Scientist: The target is a KfrB domain-containing protein from Burkholderiales: MDRWTENEFQRVARTTRISTRTLDACKDVLVDGMSNMAAAAKHKMFAPQISRAVTTLREKQAEQMKFASIRKESDEMMQYIASEVARHLFGQEFETTLAQPGCSYEGPVVVQSKGYLVQKVGRGGVLHNVAAFDNLPQLQQTLRIDYDAKGNLTGIAQVNPQEKSAKDLGR

The starting nanobody, numbered sequentially, is: QVQLVESGGGLVQAGGSLRLSCAASGFTDSNYLMAWYRQAPGKEREWVAAIRVDNGETKYADSVKGRFTISRDNAKNTVYLQMNSLKPEDTAVYYCYVLNLREYWGQGTQVTVSA

Here is the predicted structure of the unmutated complex.
Amino acid sequence: MDRWTENEFQRVARTTRISTRTLDACKDVLVDGMSNMAAAAKHKMFAPQISRAVTTLREKQAEQMKFASIRKESDEMMQYIASEVARHLFGQEFETTLAQPGCSYEGPVVVQSKGYLVQKVGRGGVLHNVAAFDNLPQLQQTLRIDYDAKGNLTGIAQVNPQEKSAKDLGR
Amino acid sequence: QVQLVESGGGLVQAGGSLRLSCAASGFTDSNYLMAWYRQAPGKEREWVAAIRVDNGETKYADSVKGRFTISRDNAKNTVYLQMNSLKPEDTAVYYCYVLNLREYWGQGTQVTVSA
Repeated sequence: MDRWTENEFQRVARTTRISTRTLDACKDVLVDGMSNMAAAAKHKMFAPQISRAVTTLREKQAEQMKFASIRKESDEMMQYIASEVARHLFGQEFETTLAQPGCSYEGPVVVQSKGYLVQKVGRGGVLHNVAAFDNLPQLQQTLRIDYDAKGNLTGIAQVNPQEKSAKDLGR
Repeated sequence: QVQLVESGGGLVQAGGSLRLSCAASGFTDSNYLMAWYRQAPGKEREWVAAIRVDNGETKYADSVKGRFTISRDNAKNTVYLQMNSLKPEDTAVYYCYVLNLREYWGQGTQVTVSA
């Protein structure tokens, strides 16, 4: 499919230095499916000017898609790295899961890495994206961390690490 | 205390090879993960390869699979990145990364791949 959405067009266009007038013509081509010649006539421009601008926009779109894929791969690796250090610390059966919307977690911070921290919760671990925090928790702090239904951090509080969670640590 | 010393960067033509080294010292145990990251001008720092210290398992970013090999000398606490079939897009500052309970970064070594 060669047609773009309006949102996709705007996301790509704002990363270029193409004039608003030329962008209006490019939008007719990329979003609305108009030919280069028809867009040139409509906007009183030369078709090669529009063709070059459309080519620039398509190149930028491809670049953005490549970078999005790299970011996703990098994020997955940051989760893996944090999880593997936790398994090294607590044994190969130690399971980690991503923090979920609408959930609350209580336990010590046991790993701090690029992108993620691991909180020990009971016999397993919870991966927290570090971007959710204004101030990163320190290692070995025992915390209660709360997320709302949309996945936003809504609460973080230090907890007394002693006997409060003896039931949770055991079971 | 913990120190990471990278070496092996330089200028190389496309299709060529380089071997990066990172000597890690000041660690009191062996339960950590070692990795390489890279950062090209104007880009975000991205992960390249990782190796588990305890069992030697490795992982690679898709962009380098089949061309780069991460390895470790257990006796020397040194990690290596063998980079083959280098491309201009591999041009970046390469950073050694070590994760124990917390992360440690090297100073970086420049790799430049000319067309």

Colleague: All structures and binding effects here are model predictions, not experimental findings.

Scientist: Would the binder's S30->A mutant improve on the start?

Colleague: No, it's a predicted setback. Neither side chain at this CDR1 position steadily touches the target, so contacts don't explain it.

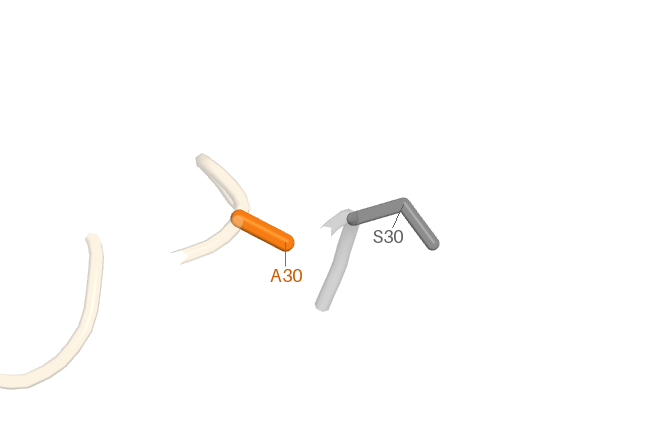
S30->A has no target residue close enough to draw; close-ups show old side chains gray, new ones orange and target residues blue. Each close-up shows one of several predicted models, with close polar atoms joined by dashes; only those that persist from model to model count as bonds in the text.

Scientist: How do R52->S, L99->Y and E103->W together affect binding?

Colleague: Predicted strength falls sharply, with no reliable pose. In CDR2, R52 normally forms a salt bridge with target E84. In CDR3, L99 rests on target I81, V85 and S113, and E103 hydrogen-bonds to target K114's backbone. The blame can't be divided.

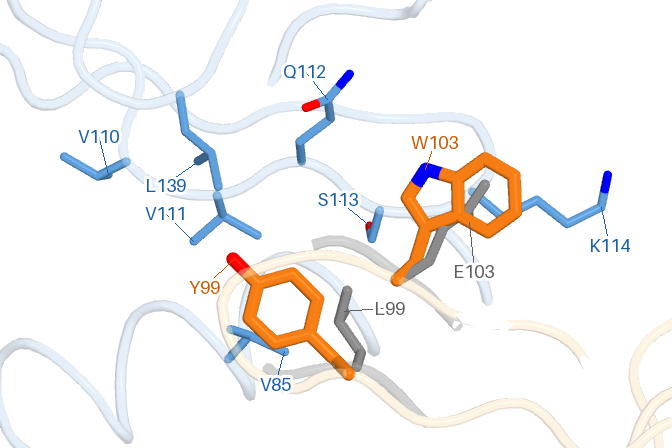
L99->Y and E103->W with target V85, S113 and K114.

Scientist: Could N31->D, Y97->V and E103->N cost the binder some grip?

Colleague: Yes, the modelled grip loosens greatly, and the placement is uncertain. N31 only grazes target H88, but Y97 and E103 both hydrogen-bond to target K114's backbone, so disturbing them together may matter.

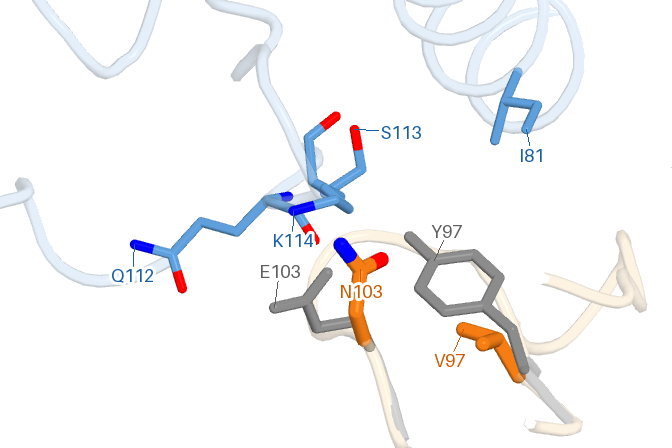
E103->N and Y97->V, laid onto the earlier pose, with target I81 and K114.

Scientist: What's your verdict on N31->V, L101->M and R102->F?

Colleague: Very unfavourable; predicted binding drops steeply. The original L101 lies against target L89 and pairs backbones with target Q112, while N31 and R102 are peripheral. Without a dependable pose, the cause is unclear.

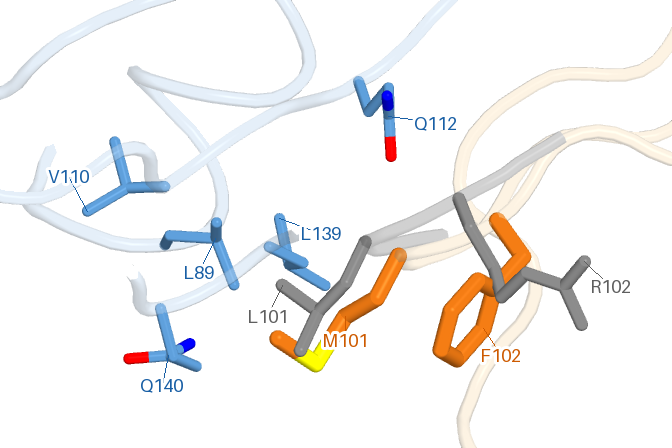
L101->M and R102->F with target L89, Q112 and L139.

Scientist: Briefly, Y97->F and binding?

Colleague: It's predicted to impair it. The hydroxyl goes, and so does the bond to target K114's backbone. The ring settles against target I81 and the binder shifts, losing the contact between its framework Y37 and K114, and its D54 bond to target H88. The hydroxyl may help hold this pose.

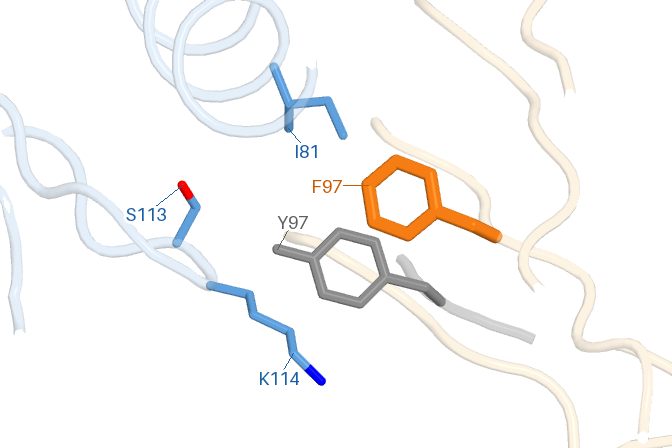
Y97->F with target I81, S113 and K114.

Scientist: Would switching to K59->L be an improvement?

Colleague: No, it's a large predicted setback, with no trustworthy pose. This CDR2 lysine lies against target M77 and Y80. Leucine is shorter, branched and uncharged, so reach or charge may matter.

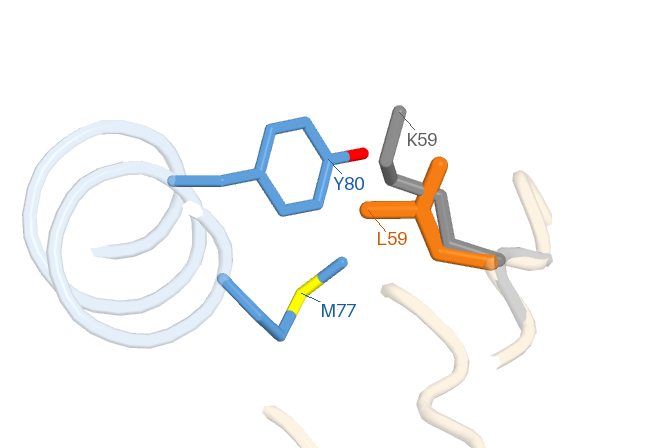
K59->L, laid onto the earlier pose, with target M77 and Y80.

Scientist: What's the impact of E57->G, K59->Y and Y97->W?

Colleague: Computed strength decreases greatly, leaving no credible pose. E57 hardly reaches target Y80, but the other changes put bulky rings at two positions that have already proved sensitive.

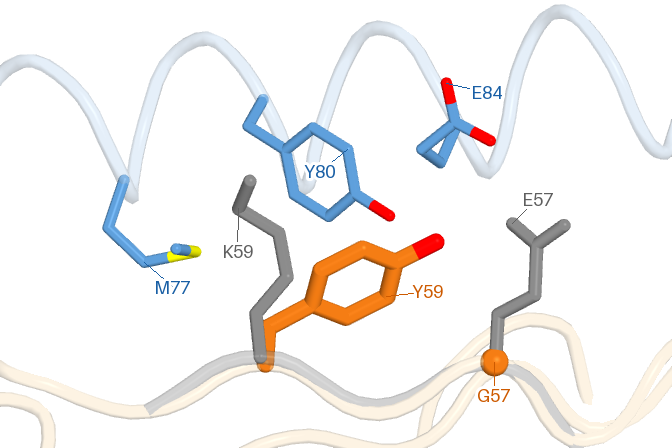
K59->Y and E57->G, laid onto the earlier pose, with target M77, Y80 and E84.

Scientist: Could L33->I, R52->H and Y97->W weaken the grip?

Colleague: Yes, the predicted grip loosens severely. The original residues contact target I81, E84 and K114 respectively. The mutant can't be placed reliably, and no single change can be blamed.

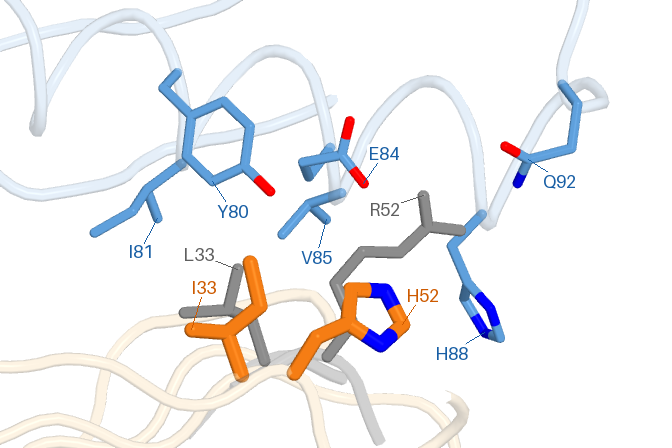
R52->H and L33->I with target Y80, I81, E84 and H88.

Scientist: And the verdict on L101->R?

Colleague: Favourable; predicted binding goes up, and this becomes the working design. Arginine keeps leucine's contact with target L89 and backbone pairing with Q112, and adds a hydrogen bond to target V110's backbone. A long stem with a polar tip seems to suit this spot, although the binder's D54 loses its bond to target H88.

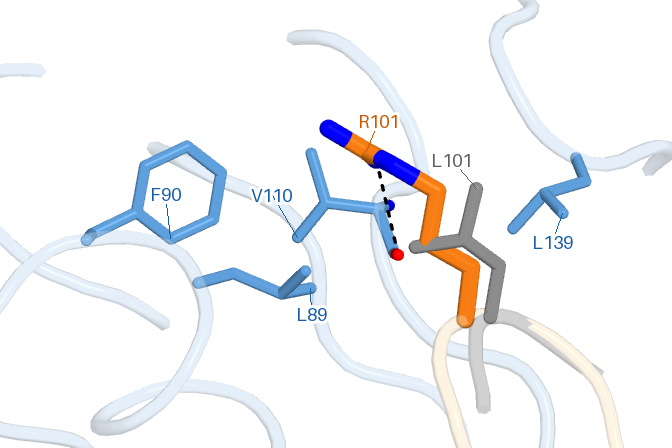
L101->R with target L89, F90, V110 and L139.

Scientist: In short, what does Y97->L do?

Colleague: It impairs modelled binding. Tyrosine both touches and hydrogen-bonds to target K114, whereas leucine merely brushes target I81. The binder's Y37 and W105 also leave K114, and a new salt bridge from its E44 to target R71 apparently can't compensate.

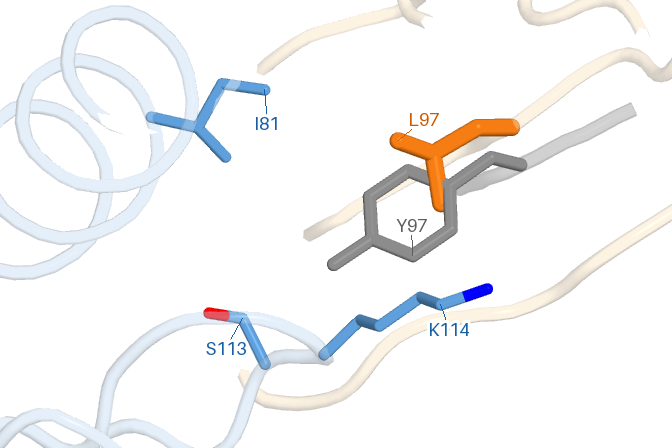
Y97->L with target I81, S113 and K114.

Scientist: Would the L33->F mutant beat the working design?

Colleague: Yes, it's a predicted improvement, and we carry it forward. Leucine touches only target I81, while the ring spreads over Y80, I81, E84 and V85 on that helix. The binder's Y32 gains target L89, and R101 loses its bond to target V110. Which shift matters most is uncertain.

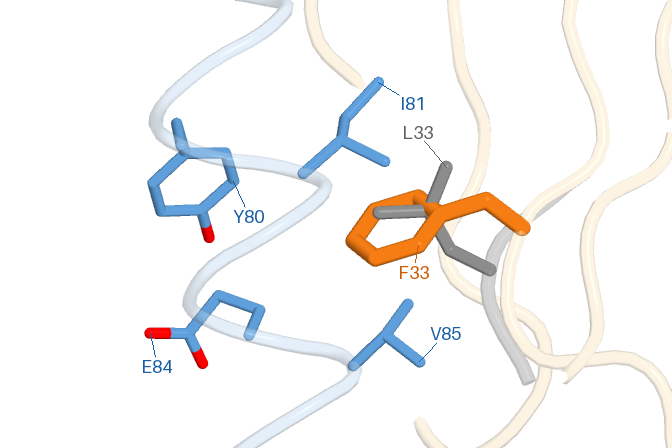
L33->F with target Y80, I81, E84 and V85.

Scientist: What effect does S30->D have?

Colleague: Predicted strength is unaffected, so serine stays. Aspartate, like serine, makes no lasting contact with the target.

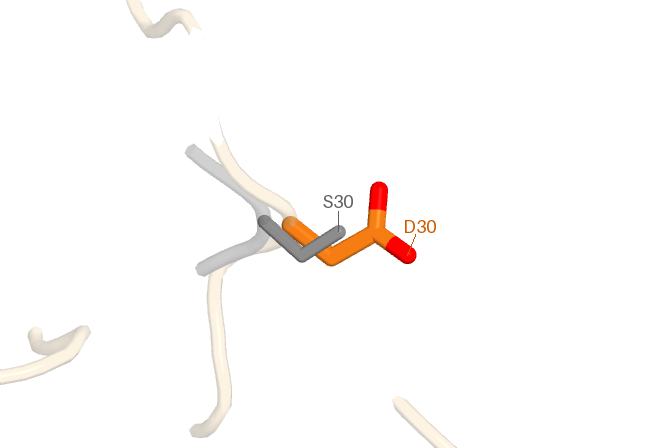
S30->D, with no target residue close enough to draw.

Scientist: Could R102->K cost any grip?

Colleague: No, the expected grip stays about as before, and we keep arginine. It rests on target L139, whereas lysine only skims L139 and Q112. The binder's L99 picks up target V111, perhaps offsetting that.

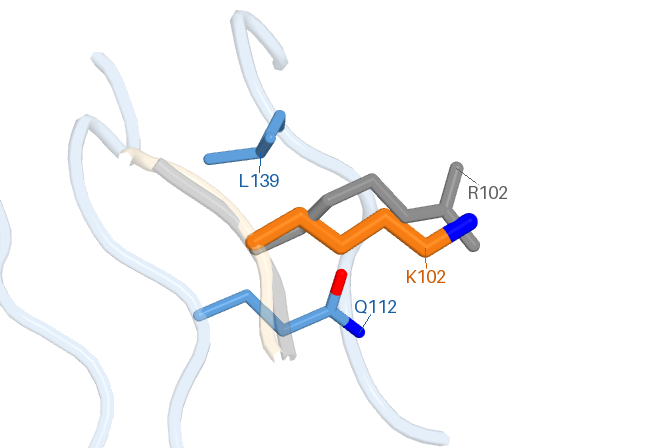
R102->K with target Q112 and L139.

Scientist: How would you judge F33->W, D54->Y and R102->Q?

Colleague: Neutral; predicted binding is flat, so the working design stands. Tryptophan keeps target Y80, I81 and E84 but loses V85. Position 54 gives up a faint touch on target H88, and glutamine barely reaches target L139. The binder's L99 gains contacts while its Y32 loses some, possibly an even trade.

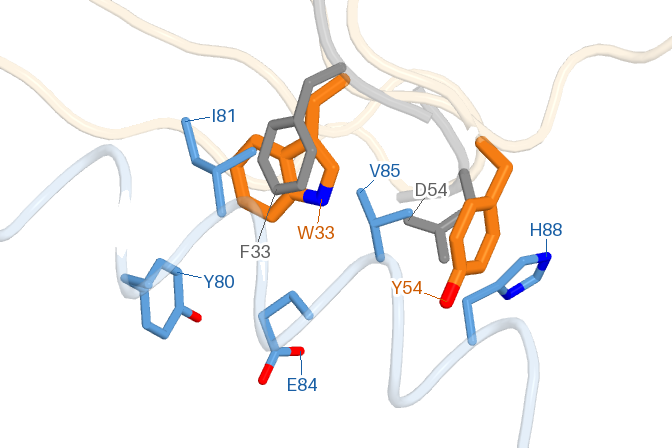
F33->W and D54->Y with target Y80, I81, E84, V85 and H88.

Scientist: Briefly, F33->I?

Colleague: No real predicted effect, and phenylalanine stays. Isoleucine touches only target I81, as leucine did, so the ring's wider footprint alone can't explain its earlier gain.

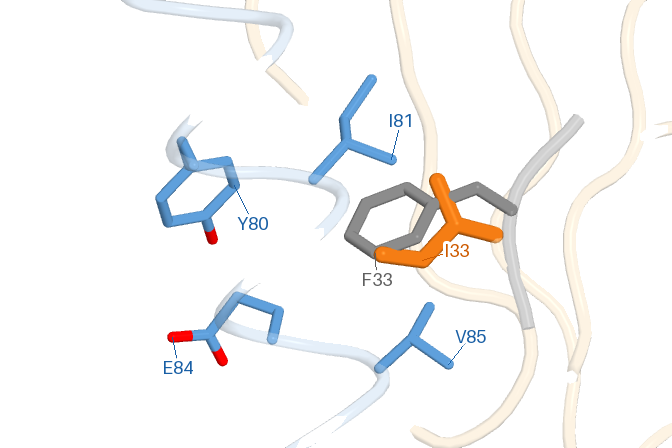
F33->I with target Y80, I81, E84 and V85.

Scientist: Would adopting R52->Y, Y97->Q and L99->Q help?

Colleague: No, it's predicted to be a lateral move, so we don't adopt it. The salt bridge to target E84 goes, as do position 97's contacts with target K114. Q99 sits on target I81 and S113 and hydrogen-bonds to Q112's backbone, which may compensate. Neither lost interaction looks indispensable in this combination.

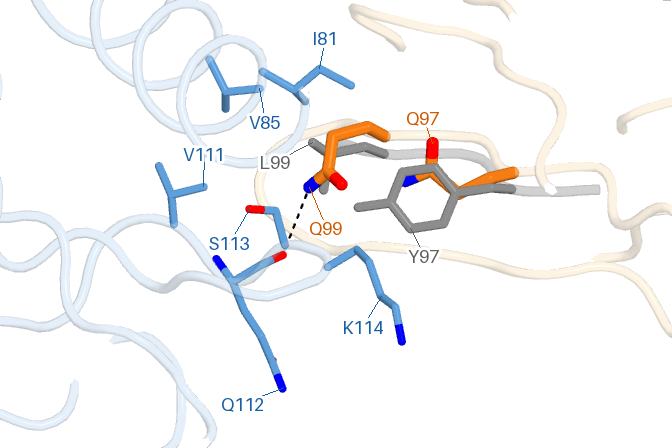
L99->Q and Y97->Q with target I81, Q112, S113 and K114.

Scientist: What's the impact of Y32->L, N100->R and E103->D?

Colleague: Predicted strength increases, making this the working design. L32 keeps target V85 and H88 and trades L89 for E84. R100, like the asparagine, has only glancing contact. The shorter D103 retains its contacts with target Q112, S113 and K114. Elsewhere, the binder's Y37, W47 and L99 gain target M78, S74 and I81 respectively, while Y97 loses its bond to target K114. The binder may sit better along the helix, but no one change earns the credit.

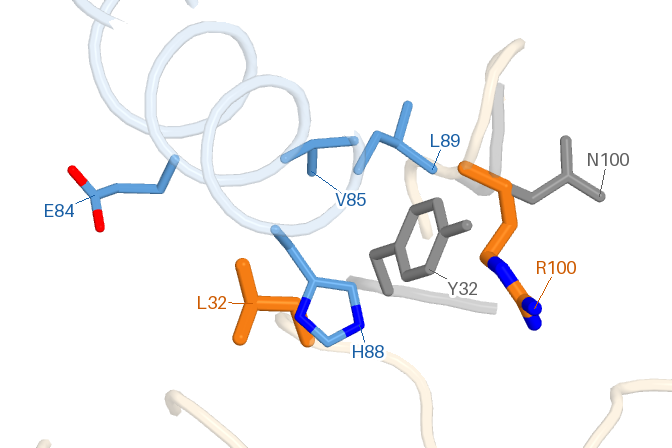
Y32->L and N100->R with target E84, V85, H88 and L89.

Scientist: Which design is best overall?

Colleague: That last mutant, carrying Y32->L, L33->F, N100->R, L101->R and E103->D. It has a confidently modelled interface and is predicted to bind far better than the start: QVQLVESGGGLVQAGGSLRLSCAASGFTDSNLFMAWYRQAPGKEREWVAAIRVDNGETKYADSVKGRFTISRDNAKNTVYLQMNSLKPEDTAVYYCYVLRRRDYWGQGTQVTVSA

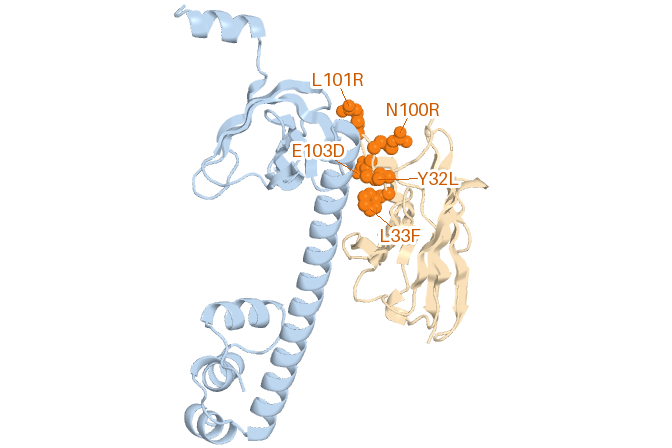
The final complex, with target pale blue, binder pale orange and side chains that differ from the start as orange spheres.

Scientist: So what does this target want from a binder?

Colleague: The predictions favor covering its helical face from M77 to L89 while hydrogen-bonding to its backbone from V110 to K114. On the helix, that means hydrophobic side chains at binder positions 32 and 33, with phenylalanine or isoleucine at 33. Framework Y37 and W47 add packing, K59 lies across target M77 and Y80, and R52 pairs with target E84.

In CDR3, they favor L99 spanning the target's helix and strand, long, polar-tipped R101 reaching target L89 and V110, and an acidic residue at 103 beside target K114. Binder position 102 tolerates lysine.

They disfavor K59->L, S30->A, and phenylalanine or leucine alone in place of Y97, even though Y97 ends up against target M78 without its original hydrogen bond. Changing several contact residues at once is also risky, since it often leaves no reliable pose.